The binder covers a patch made mostly of loops, with a little helix and strand, where charged side chains lie alongside aromatic and aliphatic ones. This surface belongs to a RICIN domain-containing protein from an unclassified Streptomyces, and a 68-residue minibinder meets it with two helices.

Target sequence: MNRLIMSLVAIAMSGGGLSVADVAHADSSAAADSVVTISRQNNRNQVLTESSTSRAAVITTNTGDPSQRWTLRQSQYGSVEIMGGATGKCLKLETDRERESRGFPGKVLREKCGDKGESWQRWYLGNNGDGTVTIRSALYITSQQCLDGSGGAAVTKKCDGSRGQKWQVTTNSSQ

Starting binder: DERKKILREMIETSDSILIILAEMVQFLQYEKSKSGGEDRKTYQAIIDALIKLAKAIEAFVKELRKML

Modelled complex:
């Protein structure tokens, strides 16, 4: 099977391979998506948050608010959609059509989740081997863009392995 | 006016193609991760060709935008 179930949680929790079997030890329902907190590499108290005043995602102090809980919904080819707990909207990368150029940083917005796993709403979580992950946009292949939180707002930048592009993805419960 | 409309349509079409190429590469990378032997080499060769095509289309779009 496509390892739709829990494959991403396995990456975040095990720090190892992309095996659904590793995640099966979590007794969450097989169809249930993972609910996670997404924090900066060095600070579990700085977390990805739905902005209350704009379509953006920002980095704020962790209070446990629903705007700081994200549902990782399995999508195509081992990617996930990242759905905000307060609004149910999906994290997206602004397309080039929405910008005059393919410049960086790319804006990261929230939008109604699509029906077909649209590439601007899909992300690949890559294990860095040290318990952190890189969150790479599925939108383009030649200008690979990674979620970057170093500036206090979530944007994408060219994937470069910097600390601003490394995240801790923590399951909110050991269910 | 009409010329710029057509140029914008060419750019929009090219952007759609780039998205499709990215999806093809993502599928092939996923299949490659599950494969071994000669199949891996074949997947990689196709991936490399699609990336080269995507880079050419990006360059094409860059030149088109100069005319707007």
């Amino acid at each position: 099977m496509n390892r739709l179930i829990m494959s991403l949680v396995a990456i975040a929790m095990s720090g190892g391979g992309l095996s659904v079997a590793d995640v099966a030890h979590a007794d969450s329902s097989a169809a249930a998506d993972s609910v996670v907190t997404i924090s900066r590499q060095n600070n579990r108290n700085q977390v990805l948050t739905e902005s209350s005043t704009s379509r953006a995602a920002v980095i704020t102090t962790n209070t446990g608010d629903p705007s700081q809980r994200w549902t990782l919904r399995q999508s195509q080819y081992g990617s996930v959609e990242i759905m905000g707990g307060a609004t149910g909207k999906c994290l997206k990368l602004e397309t080039d059509r929405e910008r005059e150029s393919r410049g960086f940083p790319g804006k990261v917005l929230r939008e109604k989740c699509g029906d077909k796993g649209e590439s601007w709403q899909r992300w690949y979580l890559g294990n860095n081997g040290d318990g952190t992950v890189t969150i790479r946009s599925a939108l383009y292949i030649t200008s690979q863009q990674c979620l970057d939180g170093s500036g206090g707002a979530a944007v994408t930048k060219k994937c470069d392995g910097s600390r601003g592009q490394k995240w801790q993805v923590t399951t909110n419960s050991s269910q | 006016d009409e010329r710029k409309k057509i140029l914008r349509e060419m750019i929009e079409t090219s952007d759609s193609i780039l998205i499709i190429l990215a999806e093809m590469v993502q599928f092939l990378q996923y299949e490659k991760s599950k494969s071994g032997g000669e199949d891996r080499k074949t997947y990689q060769a196709i991936i490399d060709a699609l990336i080269k095509l995507a880079k050419a289309i990006e360059a094409f779009v860059k030149e088109l935008r100069k005319m707007l």

All structures and outcomes here are computed, so each verdict rests on a modelled interface and not on an assay. Each step mutates the baseline, the best binder so far.

## Step 1: Y30L/E58I

In the starting binder, Y30 on helix 1 rests against target Y77, and E58 on helix 2 hydrogen-bonds to target T142. With Y30L/E58I, the predicted affinity falls. The variant cannot be placed reliably on the target. An aromatic ring and a hydrogen-bonding group disappear together, and either loss could be responsible.

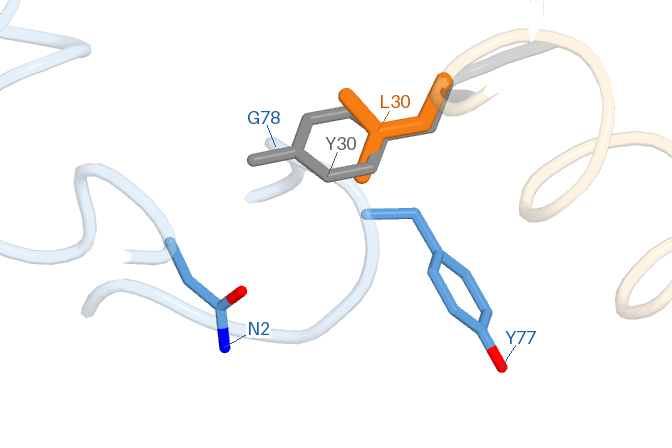
Y30L near target Y77 and G78, overlaid on the earlier pose, with the old side chain gray, the new one orange and target residues blue. Only one of the repeated predictions is pictured each time, with dashes for its possible hydrogen bonds; only those that persist from model to model count as bonds in the text.

## Step 2: Q26L

Binder Q26, on helix 1, lies against target Y77 and A138 and hydrogen-bonds to R122, Y124 and the A138 backbone. The Q26L variant's predicted affinity seems lower than the baseline's. No dependable pose emerges, perhaps because leucine offers nothing to those polar groups.

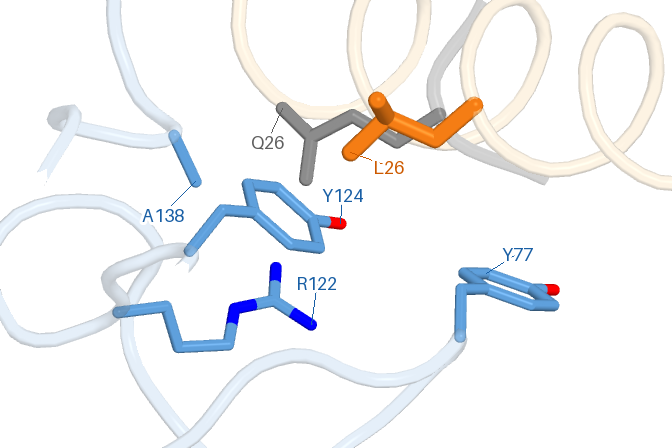
Q26L among target Y77, R122, Y124 and A138.

## Step 3: Q26V

Q26V replaces the same hydrogen-bonding glutamine with a short, branched hydrocarbon. When it is introduced, the modelled complex is weaker. The binder's placement is again uncertain, which suggests that the site needs polarity more than a smaller side chain.

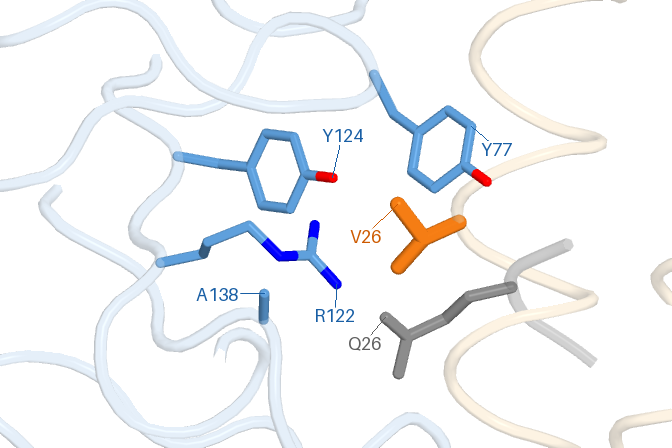
Q26V with target Y77, R122, Y124 and A138.

## Step 4: L21M/Y30L

On binder helix 1, L21 only grazes target I141, while Y30 leans on target Y77. Carrying L21M/Y30L, the design is expected to bind more weakly than the baseline. Its position is unresolved. Y30L is shared with step 1, which casts suspicion on the lost ring without isolating it.

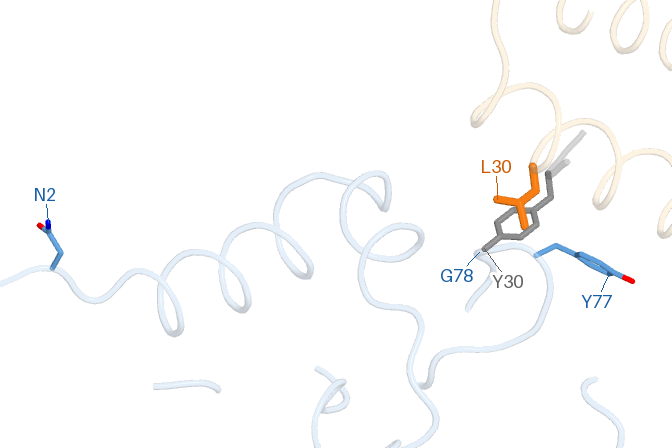
Y30L beside target Y77 and G78.

## Step 5: Q26D

Q26D puts a short acid in place of the binder amide that bonds to target R122, Y124 and A138. With this mutation, the predicted affinity stays about where it was. The binder shifts, and D26 forms a salt bridge with R122, hydrogen-bonds to Y124 and touches both Y77 and Y124. The charge pair may offset the lost A138 backbone bond. The starting design remains the baseline.

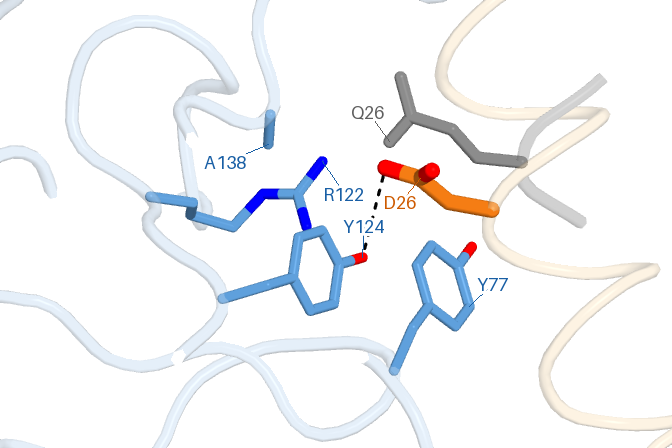
Q26D near target Y77, R122, Y124 and A138.

## Step 6: E12Q/I19D

Both positions lie on binder helix 1, where E12 brushes target R97 and I19 sits against target W120. The E12Q/I19D variant's computed affinity appears higher than the baseline's. In a shifted pose, D19 forms a salt bridge with R97, while Q12 has no lasting contact. Binder D15 now meets R97 too, and binder E58 gains a salt bridge with target R102. Pairing acids with these arginines plausibly helps, though the mutations' contributions cannot be separated. This variant becomes the baseline.

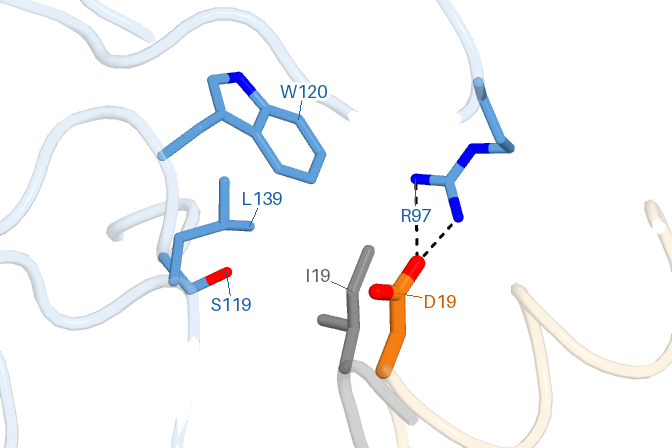
I19D with target R97, S119, W120 and L139.

## Step 7: D19T

D19T removes the binder charge that pairs with target R97. When it is introduced, the predicted complex is weaker. T19 makes only glancing contact with target S119, and the D15 contact with R97 and the E58 salt bridge with R102 also vanish. The acid at 19 seems to help hold the wider arrangement in place.

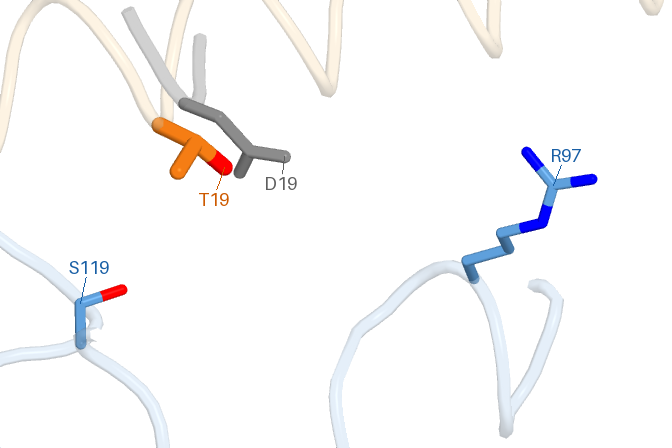
D19T near target R97 and S119.

## Step 8: E58D

Binder E58 lies against target R102 and T142, with a salt bridge to the first and a hydrogen bond to the second. Carrying E58D, the design is predicted to be a far weaker binder. It finds no well-defined pose. Aspartate keeps the charge but is one methylene shorter, so reach probably matters.

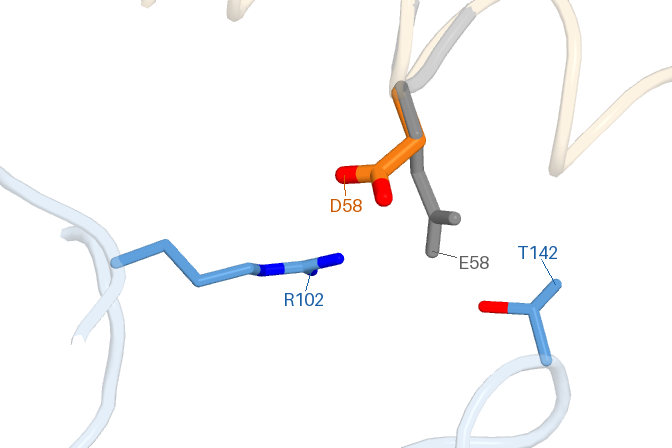
E58D overlaid on the earlier pose, beside target R102 and T142.

## Step 9: E23D/Y30S

On binder helix 1, E23 skims target Q76, Y77 and R122, and Y30 covers target Y77 and G78. With E23D/Y30S, the predicted affinity falls sharply. The model cannot settle on a pose. Serine lacks the broad face of tyrosine, a plausible cause, but the shorter acid at 23 may contribute.

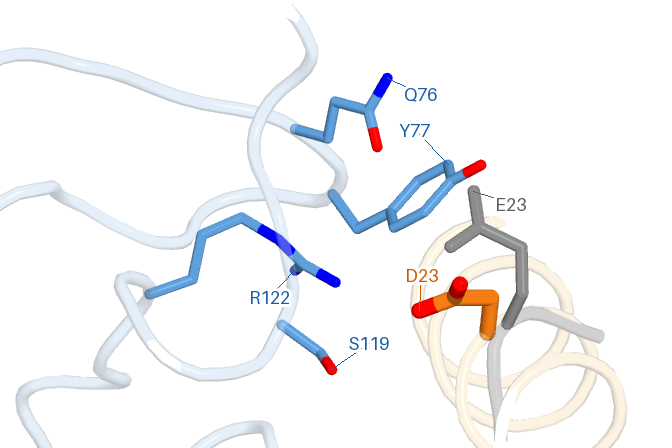
E23D overlaid on the earlier pose, near target Q76, Y77, S119 and R122.

## Step 10: I51F

Binder I51, on helix 2, sits at the fringe of target I141 and T142. The I51F variant's modelled affinity seems lower than the baseline's. Its docking is uncertain, possibly because a rigid ring fits poorly beside this loop.

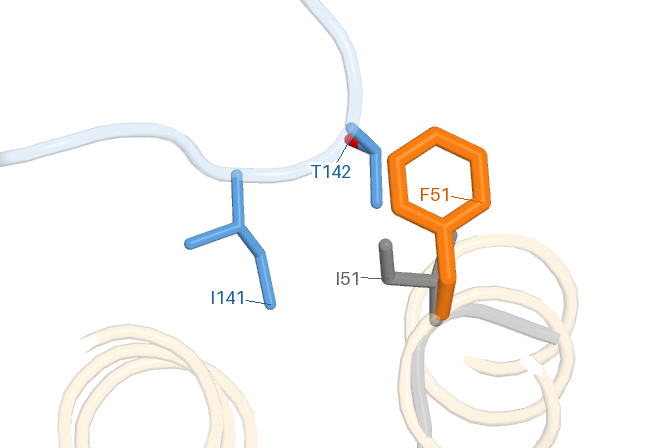
I51F overlaid on the earlier pose, next to target I141 and T142.

## Step 11: I51Y

I51Y swaps the same lightly touching isoleucine for a ring with a hydroxyl. When it is introduced, the computed complex is weaker. Y51 does press against target T142, but the binder moves. Making room for the ring may cost more than the added contact returns.

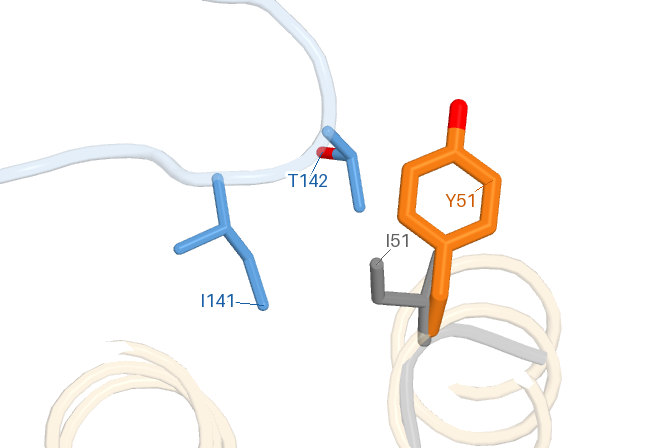
I51Y by target I141 and T142, with the old binder overlaid on the new pose.

## Step 12: Q26M

Binder Q26 still hydrogen-bonds to target R122, Y124 and the A138 backbone. Carrying Q26M, the design is expected to bind far more weakly than the baseline. No trustworthy pose results. Methionine has similar length and flexibility, so the missing polar end is the likely problem, as with leucine and valine.

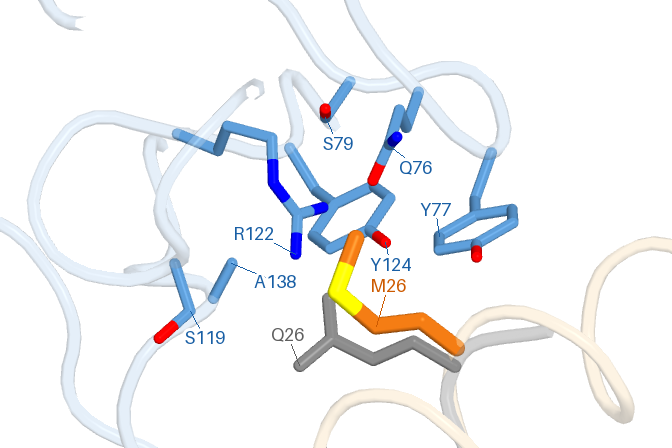
Q26M overlaid on the earlier pose, among target residues including Y77, R122, Y124 and A138.

## Step 13: Q26N

Q26N shortens that same glutamine while keeping its amide. With this mutation, the predicted affinity rises. N26 retains the hydrogen bond to the target A138 backbone and nestles against Y124, giving up the bonds to R122 and Y124 and the contact with Y77. The shorter amide may fit more comfortably, but the contacts alone do not explain the gain. N26 joins the baseline.

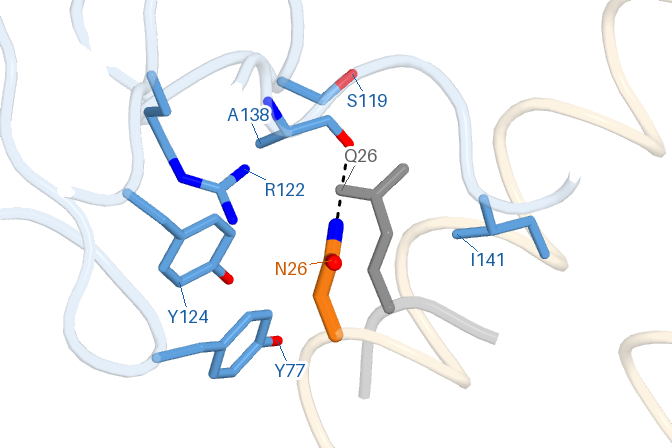
Q26N among target residues including Y77, R122, Y124 and A138.

## Step 14: D15Y

Binder D15, on helix 1, sits close to the like charge of target D96. The D15Y variant's predicted affinity appears higher than the baseline's. Y15 lies across target D96, R97 and S101, and binder Q12 gains a hydrogen bond to the R97 backbone. The ring probably both relieves repulsion and adds contact surface. Y15 is carried forward.

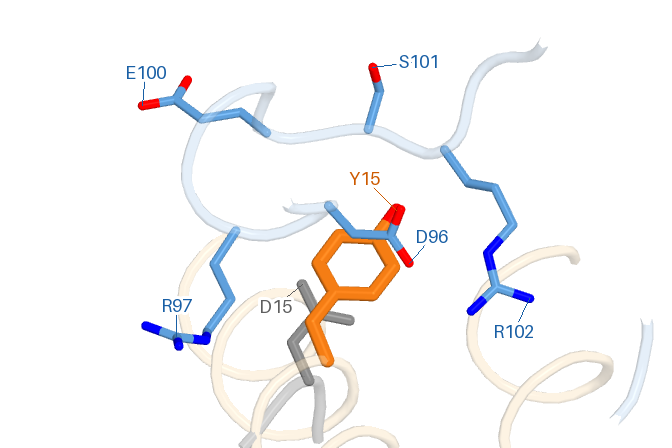
D15Y with target D96, R97, E100, S101 and R102.

## Step 15: Y15I

Y15I replaces the binder ring spanning target D96, R97 and S101 with a branched hydrocarbon. When it is introduced, the modelled complex is much weaker. I15 scarcely reaches R97, binder Q12 loses its bond to the R97 backbone, and binder E23 loses a contact with target S119. Being uncharged is apparently not enough, and tyrosine's reach and flat face likely count.

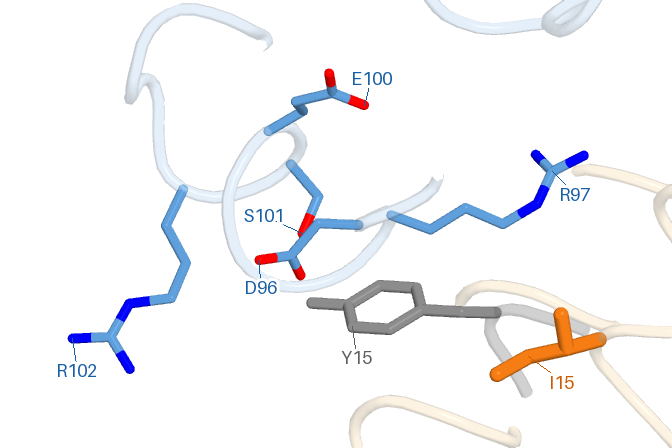
Y15I near target D96, R97 and S101.

## Step 16: E58Q

E58Q keeps the length of the binder side chain that engages target R102 and T142 but removes its charge. Carrying it, the design is predicted to bind far more weakly than the baseline. Q58 still hydrogen-bonds to T142, but the R102 salt bridge is gone and the pose shifts. Binder Q12 and S16 make new hydrogen bonds to R97, while the original Q12 bond, the Y15 contact with S101 and the E23 contact with S119 are lost. Taken with E58D, this suggests that both charge and length are needed.

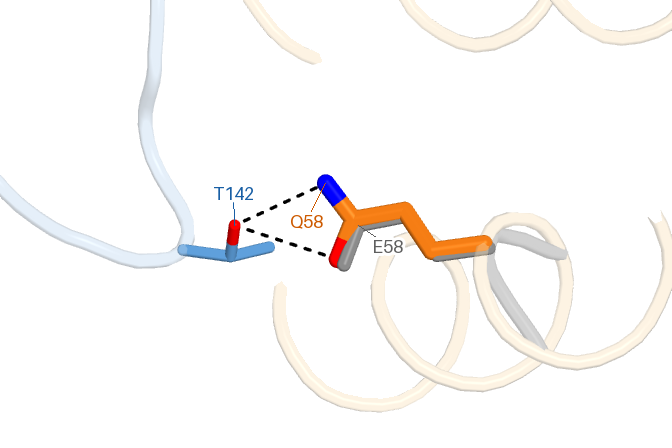
E58Q beside target T142, with the old binder overlaid on the new pose.

## Step 17: Q29E

Binder Q29, on helix 1, has no persistent contact with the target. With Q29E, the computed affinity is essentially unchanged. E29 finds no partner either, which probably explains why the added charge matters little. The baseline keeps Q29.

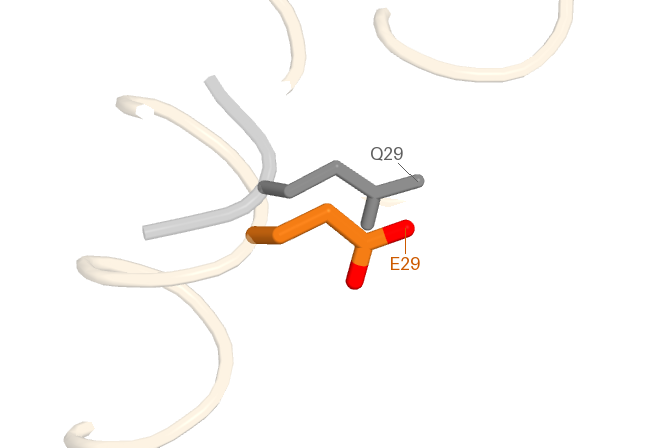
Q29E, with no target residue close enough to draw.

## Step 18: Y15D/L21H

Binder Y15 covers target D96, R97 and S101, and L21 lightly touches target I141. The Y15D/L21H variant's predicted affinity seems far lower than the baseline's. D15 again sits near the negative D96, H21 makes no steady contact, and Q12 loses its bond to the R97 backbone. Undoing step 14 likely accounts for part of the drop, and the histidine's share is unknown.

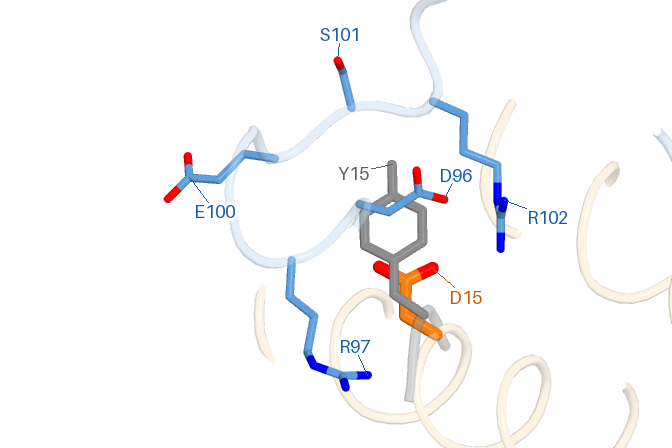
Y15D near target D96, R97 and S101.

## What this target wants

The best design carries E12Q/D15Y/I19D/Q26N. It is predicted to bind far better than the starting design, with a confidently modelled interface.

Final binder: DERKKILREMIQTSYSILDILAEMVNFLQYEKSKSGGEDRKTYQAIIDALIKLAKAIEAFVKELRKML

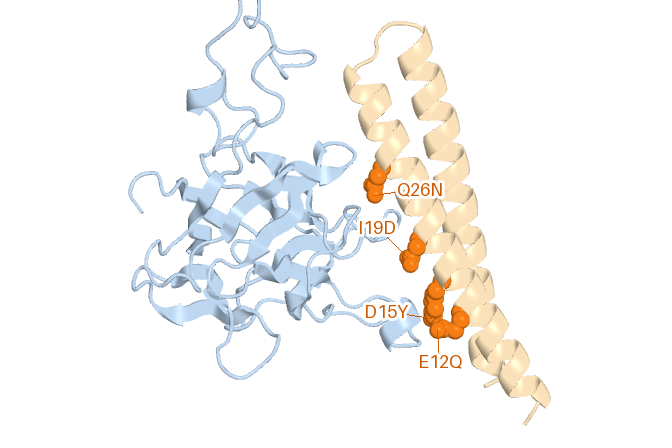
The whole final complex, with the target pale blue, the binder pale orange and side chains that differ from the start as orange spheres.

The predictions favor acids that reach the target's arginines: aspartate at binder position 19 for R97, and a full-length, charged glutamate at 58 for R102 and T142. At 15 they favor tyrosine over aspartate or isoleucine, lying across target D96, R97 and S101. At 26 they favor a polar side chain, with asparagine doing best against target Y124 and the A138 backbone.

Other contacts have less direct support. Binder Y30 and F27 rest on target Y77, and every variant lacking Y30 is predicted to be weaker, though each has a second mutation. Binder A22, V25 and A54 form a hydrophobic surface against target I141, and K55 meets T142. Binder Q12 bonds to the R97 backbone, E23 pairs with R122, and R65 bonds to the E100 backbone.

The models disfavor nonpolar side chains at 26, aromatic rings at 51, an acid at 15 next to target D96, loss of the charge at 19, and any shortening or neutralizing of E58.